Client: The target is an XRE family transcriptional regulator from Burkholderiaceae: MERSTRNPVLVAFGATVRRLRKERSLSQEAFGDLCGIDRSYMGGIERGEHNLALINIMKIVQALGIQPSEFFRYLDDKYKEE

The starting antibody Fv, numbered sequentially along each chain, is: VH: QVQLVQSGAEVKKPGASVKVSCKASGYSFKKDDIHWVRQAPGQGLEYMGWIYEKEGDTNYAQKFQGRVTMTRDTSISTVYMEVRRLRSDDTAVYYCATSEKISYVWGQGTLVTVSS VL: DIVMTQSPSSLSASVGDRVTITCRASQNLYLLLHWYQHEPGKAPKLLIYAADKLQGGVTSRFSGSGSGTDFTLTISTLQPEDFATYYCLQMKKAVKTFGGGTKVDIK

Co-folded model of the target and the binder:
């Protein structure tokens, strides 16, 4: 059996980003452009493959059009579902 | 290519229910949301809600809350949208659409006519 | 639900005219608004996403501007194929909301 070696926090973060991006009907490419983040990197972020600097986290939150506190409320909910 | 094929036109009486199907083909069914939009004759586009194909989570516009139910059967890549207690002003073309690609892929539309 | 107020509801213009269509939102959308073109008998077509980003394959005659609560779609030089109804769609909330539409007719 294979086990995931990704950090659970990064997986939850990526899943939260994916959920909120999809709710806004944005492709990974379109969302990456809105964030100012390379589109190929966006896929890895959503899969939990990257540990982002705070500046890049805030770019993502800003592009989602929500307050940082609201984003982390969603993240808390996703992390609890683990 | 991703394609959405909807069930055929229906004629219903007021008070009845209608269930429209939307069958997806291509890849990524379980990774997409299916959105439902309708257009009554001479009216604009009206957003109804969406369903997450993988988990079945739904979000309904306030106007339709309590009358609309969306479900899915992942084994046949199909989403269903049911409107209950139909009224004459529910006469419309109903569309399903997916949002996974940069551009939405839309179904062909299903005319539902409600007449006495 | 977020209310979208689109204006005008219809307009008549000549080929070559500059056309401007506006949407106002009941809540701050930031940049989360799309513009769609819809012709009877066809699926709606995405023109502008995230307020001002041109969708691939869409002519640069279309442009979008605005943020927050006020947004504008501009057709710089109206062409015969641009006869359609145009809709804004807010993308901030999970439950989406269309504007009422703007029907563009040729004089």
């Amino acid at each position: 059996m294979e086990r995931s070696t990704r950090n659970p926090v990064l997986v939850a973060f990526g899943a939260t980003v994916r959920r909120l991006r999809k709710e806004r009907s944005l492709s990974q490419e379109a969302f990456g452009d809105l964030c100012g983040i390379d589109r190929s990197y966006m896929g890895g972020i959503e899969r939990g493959e990257h540990n982002l600097a705070l500046i890049n986290i805030m770019k993502i939150v800003q592009a989602l059009g929500i307050q940082p506190s609201e984003f982390f409320r969603y993240l808390d909910d996703k992390y609890k579902e683990e | 290519q991703v394609q959405l094929v909807q069930s055929g036109a229906e004629v219903k009486k007021p008070g009845a229910s209608v269930k429209v199907s939307c069958k997806a083909s291509g890849y990524s069914f379980k990774k997409d949301d299916i959105h439902w939009v309708r257009q009554a004759p001479g009216q604009g586009l009206e957003y109804m809600g969406w369903i997450y194909e993988k988990e079945g989570d739904t979000n309904y516009a306030q106007k339709f809350q309590g009358r609309v139910t969306m479900t899915r059967d992942t084994s046949i890549s199909t989403v269903y949208m049911e409107v209950r207690r139909l009224r004459s002003d529910d006469t419309a073309v109903y569309y399903c659409a997916t949002s996974e690609k940069i551009s939405y892929v839309w179904g062909q539309g299903t005319l539902v006519t409600v007449s006495s | 639900d977020i209310v979208m107020t689109q204006s005008p509801s219809s307009l008549s213009a000549s080929v070559g005219d500059r056309v401007t269509i506006t949407c106002r939102a009941s809540q701050n959308l930031y940049l989360l608004l799309h513009w769609y073109q819809h012709e009877p008998g066809k699926a709606p077509k995405l023109l502008i996403y995230a307020a001002d980003k041109l969708q691939g394959g869409v002519t640069s005659r279309f442009s979008g501007s605005g943020s927050g609560t006020d947004f504008t779609l501009t057709i710089s030089t109206l062409q015969p194929e641009d006869f359609a109804t145009y809709y804004c769609l807010q993308m901030k909330k999970a439950v989406k909301t269309f504007g009422g539409g703007t029907k563009v007719d040729i004089k």

Consultant: Every structure and binding outcome here is a computer prediction rather than a measurement.

Client: Heavy-chain Y104 hydrogen-bonds to target S25, and light-chain K92 grazes target R24 and G65. Does heavy-chain Y104A + light-chain K92W leave binding intact?

Consultant: No, it impairs predicted binding, so the starting design remains the baseline. No reliable pose emerges, and either mutation could be responsible.

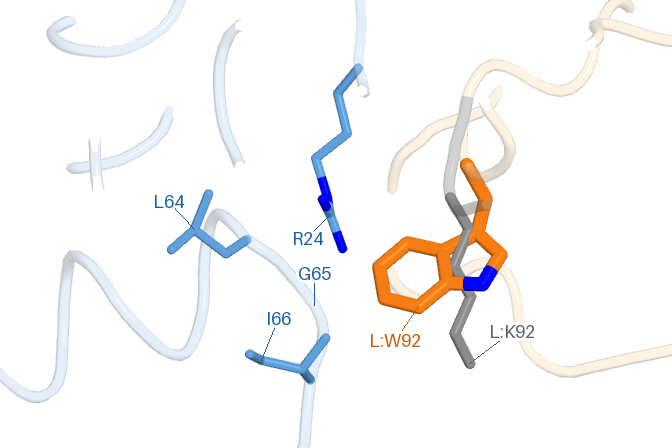
Light-chain K92W, with the old side chain gray, the new one orange, and target R24, L64, G65 and I66 blue. Dashes in these pictures mark polar contacts in a single prediction; the text counts only contacts that most of the models share.

Client: Heavy-chain D33 brushes target K22. Would D33N make binding worse or better?

Consultant: Worse, in the prediction. The pose is uncertain, but removing a negative charge near a lysine plausibly costs some attraction.

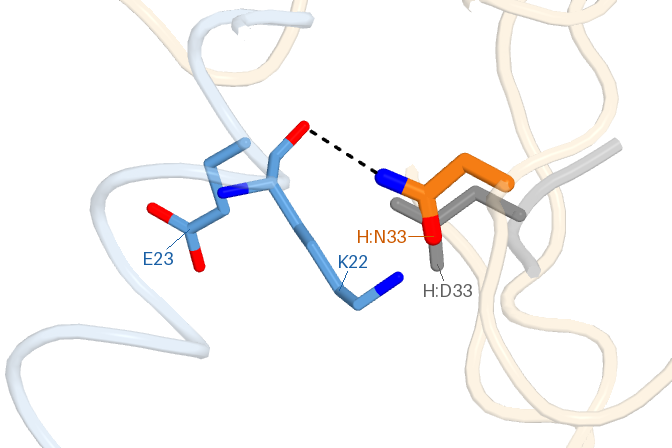
Heavy-chain D33N beside target K22 and E23.

Client: Heavy-chain S99 skims target S25, and light-chain M91 rests against that same target serine. Is heavy-chain S99A + light-chain M91I stronger or weaker than the baseline?

Consultant: Stronger, as modelled, and it becomes the baseline. A99 still skims target S25, I91 meets target L26, and heavy-chain D33 gains a salt bridge to target K22. Branched isoleucine may fit the hydrophobic leucine well, though neither mutation is tested alone.

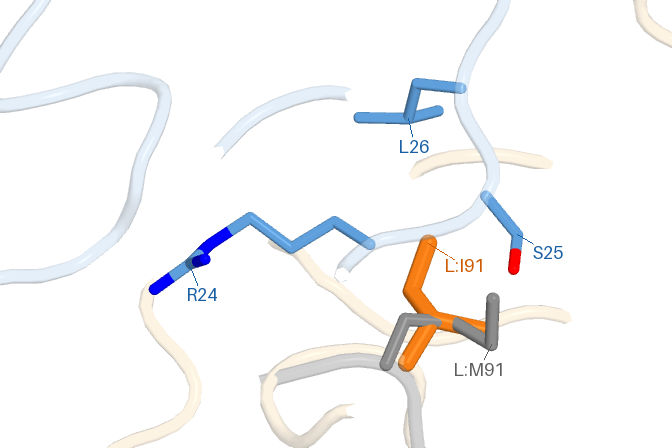
Light-chain M91I beside target R24, S25 and L26.

Client: Heavy-chain Y52 and Y104 respectively contact target K22 and graze S25; light-chain L31 and L32 contact target L34 and R24. True or false: heavy-chain Y52F + Y104V + light-chain L31F + L32F binds about like the baseline?

Consultant: False; predicted binding is far worse. Without a dependable pose, the cause stays open.

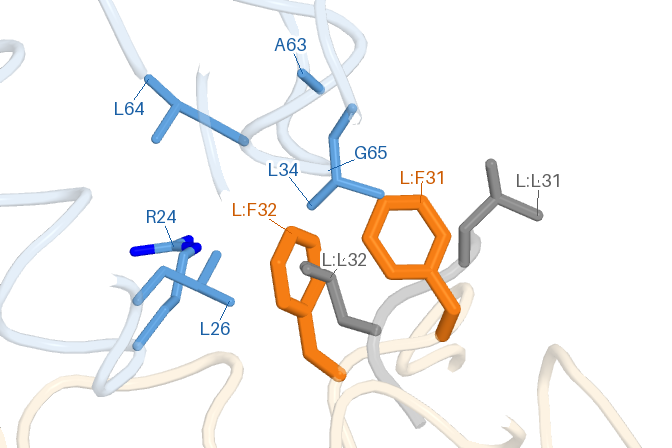
Light-chain L31F + L32F near target R24, L26 and L34.

Client: Light-chain Y30 lies against target G65 and hydrogen-bonds to Q67, while light-chain L31 contacts target L34. Heavy-chain I102 and Y104 brush target S27 and S25. Is heavy-chain I102L + Y104I + light-chain Y30R + L31V a poorer binder?

Consultant: Yes, far poorer by prediction, with no clear placement. Losing the Y30 contacts is one possible cause.

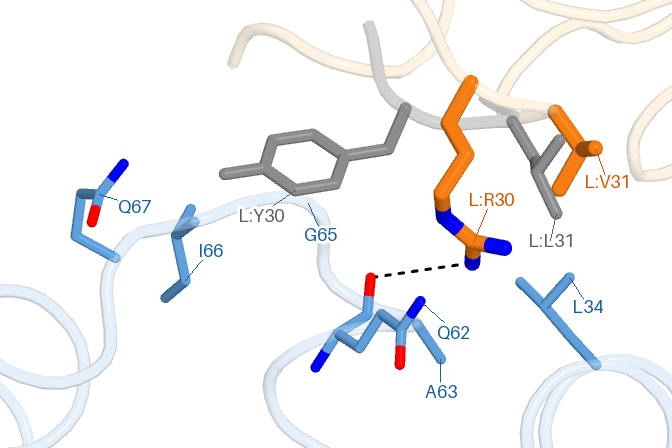
Light-chain Y30R + L31V near target L34, G65 and Q67.

Client: Light-chain A50 sits against target L34, and light-chain A94 just reaches target E23. What does A50M + A94Q do to binding?

Consultant: Computed binding becomes much weaker. The pose is unresolved, but one or both sites may lack room for a longer side chain.

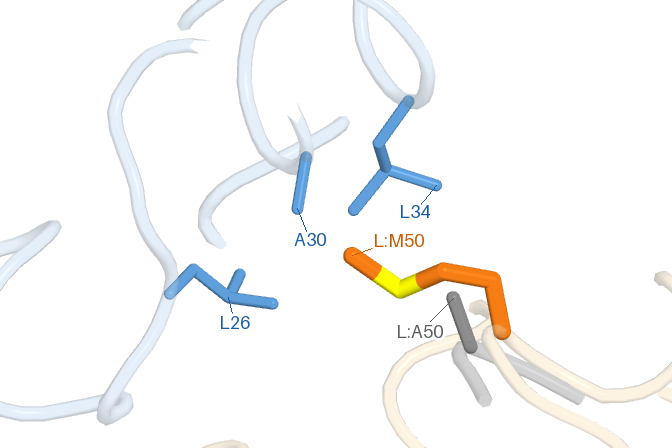
Light-chain A50M, laid onto the earlier pose, near target L26, A30 and L34.

Client: Heavy-chain D33 pairs with target K22, heavy-chain E55 has no steady partner, and heavy-chain K101 grazes target S27. Light-chain Y30 holds target G65 and Q67. Does heavy-chain D33N + E55N + K101G + light-chain Y30G leave binding intact?

Consultant: No, predicted binding suffers badly, and no trustworthy pose remains. Removing both the salt bridge and the tyrosine is a plausible explanation.

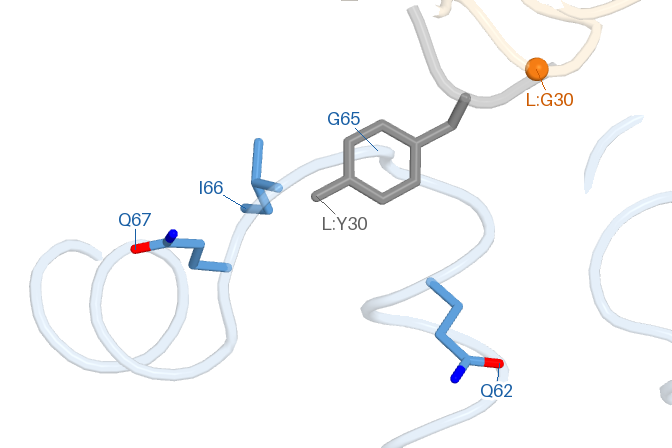
Light-chain Y30G near target G65, I66 and Q67.

Client: Heavy-chain K101 and light-chain A94 lightly touch target S27 and E23. Light-chain Y30 engages target G65 and Q67, and light-chain L31 meets target L34. Would heavy-chain K101E + light-chain Y30W + L31F + A94G make binding worse or better?

Consultant: Much worse, as computed, and the mutant has no settled pose. Two larger neighboring side chains might crowd the light-chain loop, but the four effects cannot be separated.

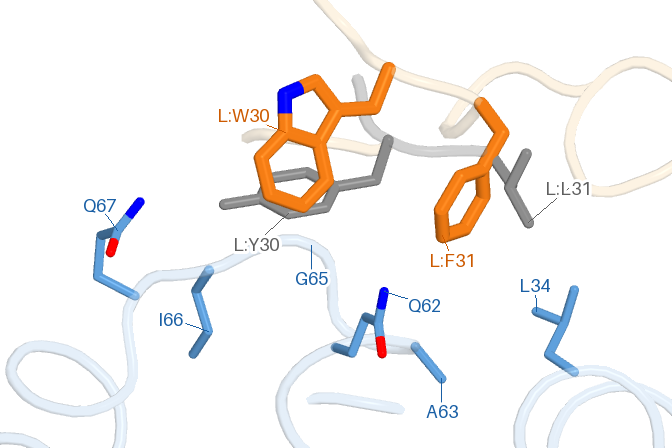
Light-chain Y30W + L31F near target L34, G65 and Q67.

Client: Heavy-chain Y52 leans on target K22. On the light chain, Y30 holds target G65 and Q67, L31 meets target L34, and Y49 skims target D33. Is heavy-chain Y52L + light-chain Y30F + L31D + Y49F stronger or weaker than the baseline?

Consultant: Weaker, as modelled. F30 keeps target G65 but lacks the hydroxyl for Q67. D31 and F49 make no steady contact, and L52 only brushes target R19 and K22. Heavy-chain D33 also loses its salt bridge, so several losses may add up.

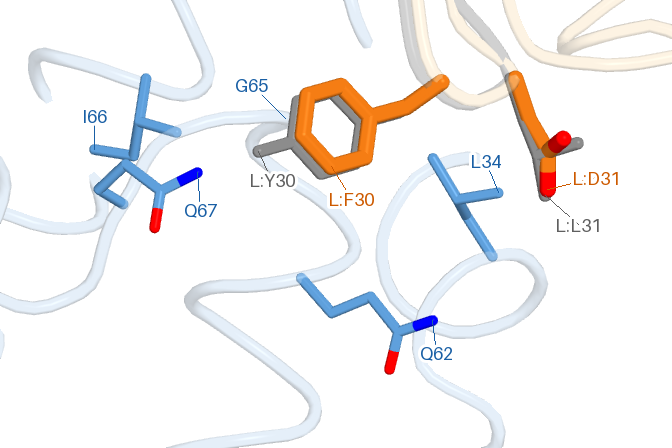
Light-chain Y30F + L31D near target L34, G65 and Q67.

Client: Heavy-chain H35, A99 and Y104 all graze target S25, while heavy-chain Y52 rests on target K22. True or false: H35Y + Y52I + A99G + Y104G binds about like the baseline?

Consultant: True, they are predicted to be about equal, and the baseline stays. I52 still rests on target K22, G99 skims target S25 and L26, and Y35 and G104 have no stable partner. Isoleucine may substitute for the ring against the lysine's hydrocarbon stem, and the lost contacts are light ones.

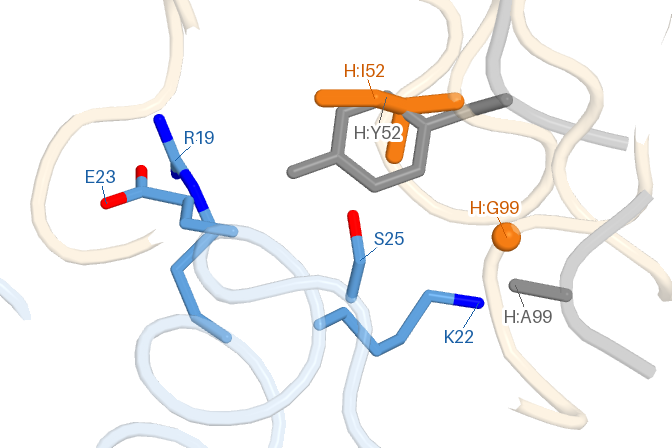
Heavy-chain Y52I + A99G near target R19, K22, E23 and S25.

Client: Light-chain Y30K alone replaces the tyrosine contacting target G65 and Q67. Is that mutant a poorer binder?

Consultant: Yes, it is expected to be far poorer. No reliable pose emerges, but this isolates the position. A flexible, charged lysine probably cannot reproduce a flat ring lying on glycine with its hydroxyl placed for glutamine.

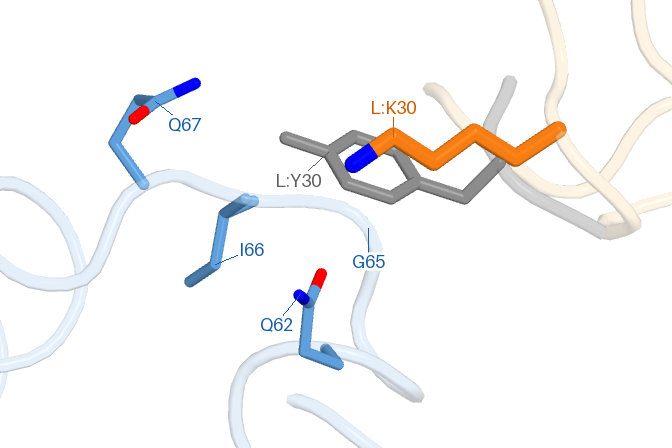
Light-chain Y30K beside target Q62, G65, I66 and Q67.

Client: Heavy-chain I102 and light-chain K93 just reach target S27 and E23. Light-chain Y30 has its target G65 and Q67 contacts, and light-chain L31 lies against target L34. What follows from heavy-chain I102V + light-chain Y30V + L31Y + K93R?

Consultant: Predicted binding becomes far weaker, and the placement is unclear. That fits a need for Y30, although the other mutations may contribute.

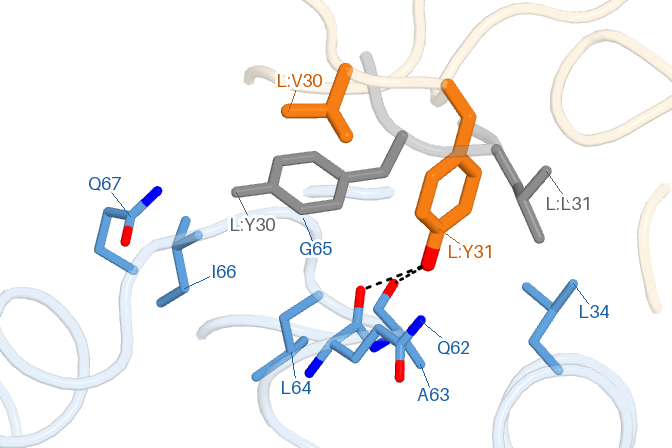
Light-chain Y30V + L31Y near target L34, G65 and Q67.

Client: Heavy-chain K30 has no steady partner, while heavy-chain H35 and K101 brush target S25 and S27. Light-chain K53 lies against target D33 and L34. Does heavy-chain K30T + H35G + K101G + light-chain K53R leave binding intact?

Consultant: Yes, and it improves predicted binding, making this the baseline. R53 forms a salt bridge with target D33, G101 still brushes target S27, and T30 and G35 make no lasting contact. Heavy-chain W50 and Y52 gain packing against target S25 and E23, respectively. Arginine's broad charged group may suit the aspartate, but no single mutation can take the credit.

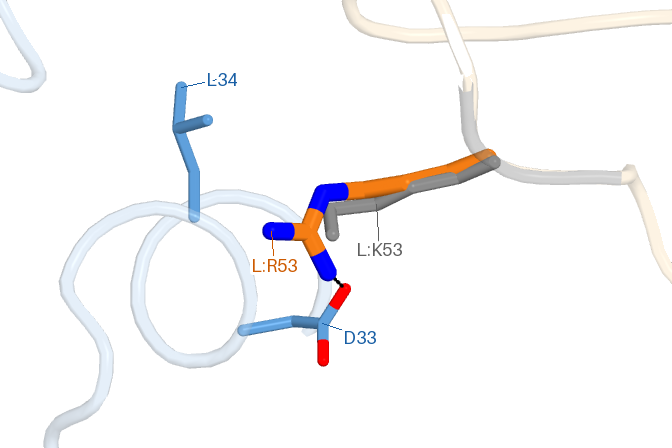
Light-chain K53R beside target D33 and L34.

Client: Light-chain L32 lightly touches target R24, L26, L34, A63, L64 and G65. Would L32F make binding worse or better?

Consultant: Far worse, in the prediction. F32 presses on target R24, L64 and G65. Heavy-chain W50 shifts from target S25 to K22, heavy-chain Y52 gains target R19, and light-chain H34 hydrogen-bonds to the target S25 backbone. The ring may be too bulky for this hollow, displacing the binder despite the new contacts.

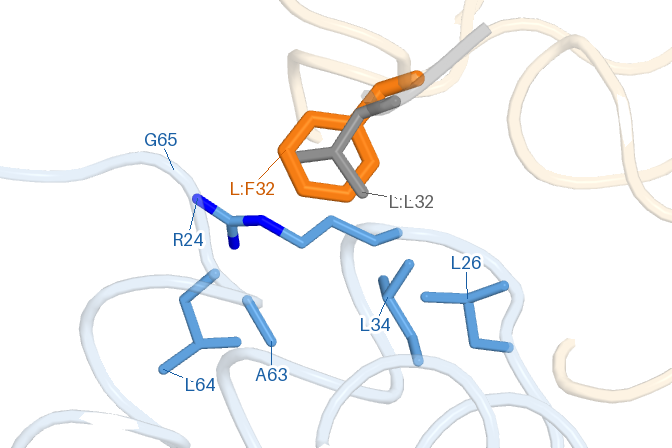
Light-chain L32F among target R24, L26, L34, A63, L64 and G65.

Client: Heavy-chain I102 now has no consistent target contact. Is I102K stronger or weaker than the baseline?

Consultant: Far stronger, as computed, and it becomes the baseline. K102 lies along target E29 and D33, forming a salt bridge with the latter. Light-chain R53 gains target L34, while light-chain L31 and Y49 lose their packing against target L34 and A30. Bringing a positive charge to this acidic helix face apparently outweighs those losses.

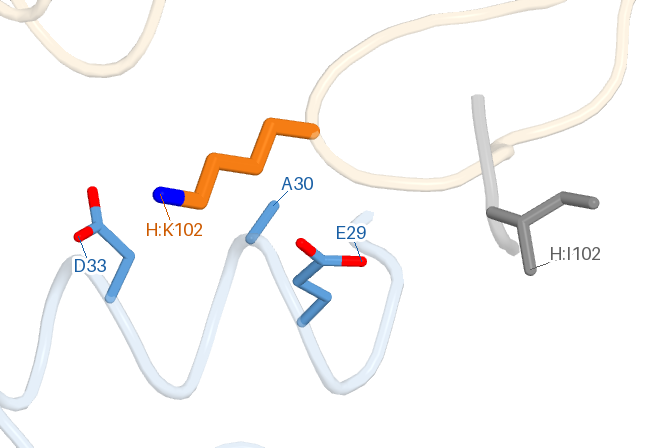
Heavy-chain I102K, with the old binder laid onto the new pose, near target E29, A30 and D33.

Client: Heavy-chain Y52 rests on target K22 and E23. The heavy-chain G101 backbone hydrogen-bonds to target S27, and heavy-chain Y104 sits against target S25, hydrogen-bonding to its backbone. Light-chain Y30 holds target G65, I66 and Q67. True or false: heavy-chain Y52L + G101R + Y104L + light-chain Y30D binds about like the baseline?

Consultant: False; modelled binding is much worse, with no dependable pose. Removing three tyrosines probably sacrifices both packing and hydrogen bonds, and arginine may fit poorly where glycine sits.

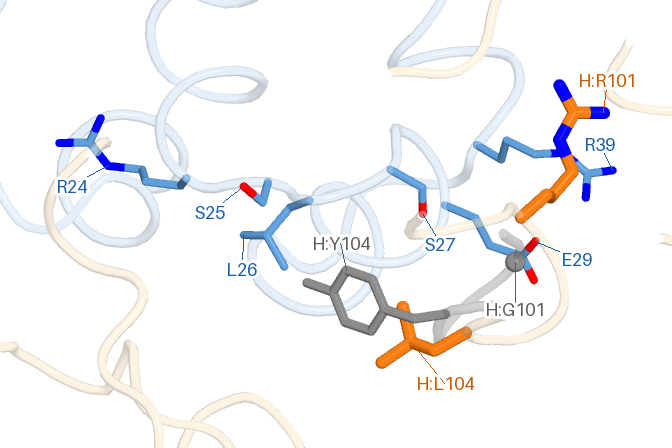
Heavy-chain G101R + Y104L, laid onto the earlier pose, near target S25, S27, E29 and R39.

Client: Heavy-chain K54 has no stable partner on the target. Is K54E a poorer binder?

Consultant: Yes, poorer by prediction. E54 gains a salt bridge to target R18, but heavy-chain E53 loses its bridge to target K22. The new pairing seems to be worth less than the old one.

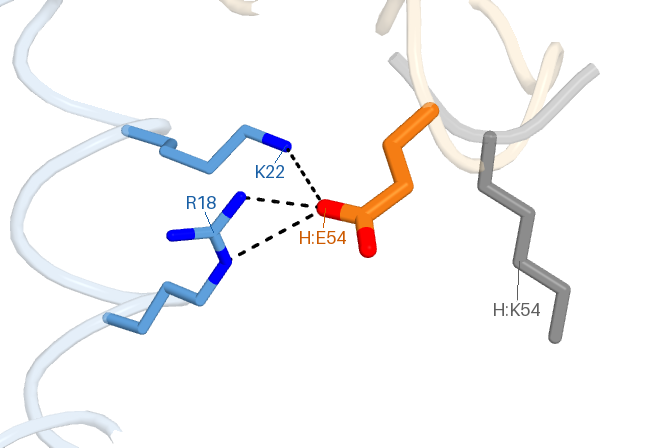
Heavy-chain K54E beside target R18 and K22.

Client: Heavy-chain K31 also lacks a steady contact. What consequence does K31D have?

Consultant: Computed binding becomes much weaker. D31 makes backbone hydrogen bonds to target R18 and K22, heavy-chain D32 pairs with target K22, and light-chain Y49 regains target A30. However, heavy-chain E53 loses its bridge to target K22, and heavy-chain K102 loses both its packing and its bridge with target D33. The binder may be drawn toward the basic patch at the expense of the acidic one.

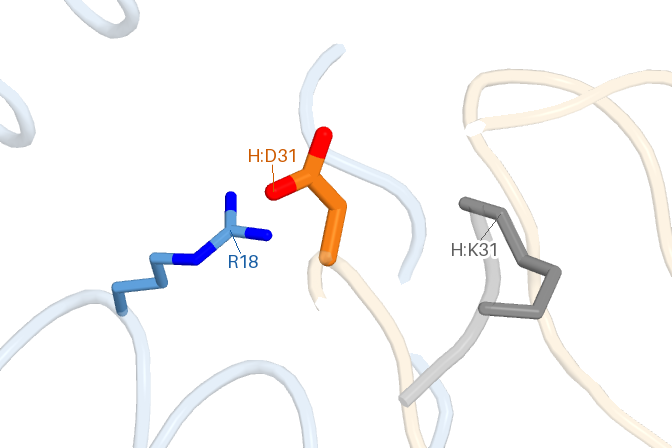
Heavy-chain K31D, with the old binder laid onto the new pose, beside target R18.

Client: Which design comes out best overall?

Consultant: The one carrying heavy-chain K30T + H35G + S99A + K101G + I102K + light-chain K53R + M91I. It is predicted to bind far better than the start, with a confidently modelled interface: VH: QVQLVQSGAEVKKPGASVKVSCKASGYSFTKDDIGWVRQAPGQGLEYMGWIYEKEGDTNYAQKFQGRVTMTRDTSISTVYMEVRRLRSDDTAVYYCATAEGKSYVWGQGTLVTVSS VL: DIVMTQSPSSLSASVGDRVTITCRASQNLYLLLHWYQHEPGKAPKLLIYAADRLQGGVTSRFSGSGSGTDFTLTISTLQPEDFATYYCLQIKKAVKTFGGGTKVDIK

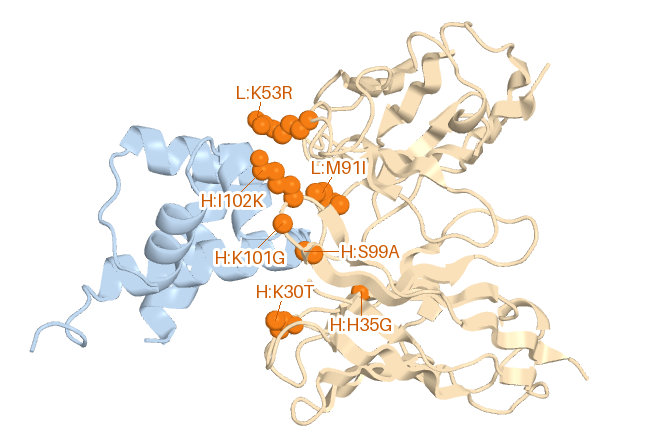
The whole final complex, with the target pale blue, the binder pale orange, and side chains that differ from the start as orange spheres.

Client: What does this target want from a binder?

Consultant: The predictions favor complementary charges on two helices. Heavy-chain K102 and light-chain R53 supply positive groups for target D33, with K102 the only gain traced to a single mutation. Acidic heavy-chain D33 and E53 pair with target K22, while heavy-chain Y52 lies against it.

Around the intervening loop, they favor hydrogen bonds: heavy-chain W50 and Y104 to target S25, the heavy-chain G101 backbone to target S27, and light-chain K96 to the target E23 backbone. Compact hydrophobic side chains, light-chain I91 and A50, suit target L26 and L34. Light-chain Y30 provides a ring and a hydroxyl for target G65 through Q67, and every mutant replacing it is predicted to be weaker.

They disfavor a bulky ring at light-chain 32, lengthening light-chain 50 and 94 together, neutralizing heavy-chain D33, and placing acids at heavy-chain 31 or 54, where new contacts come at the cost of existing salt bridges.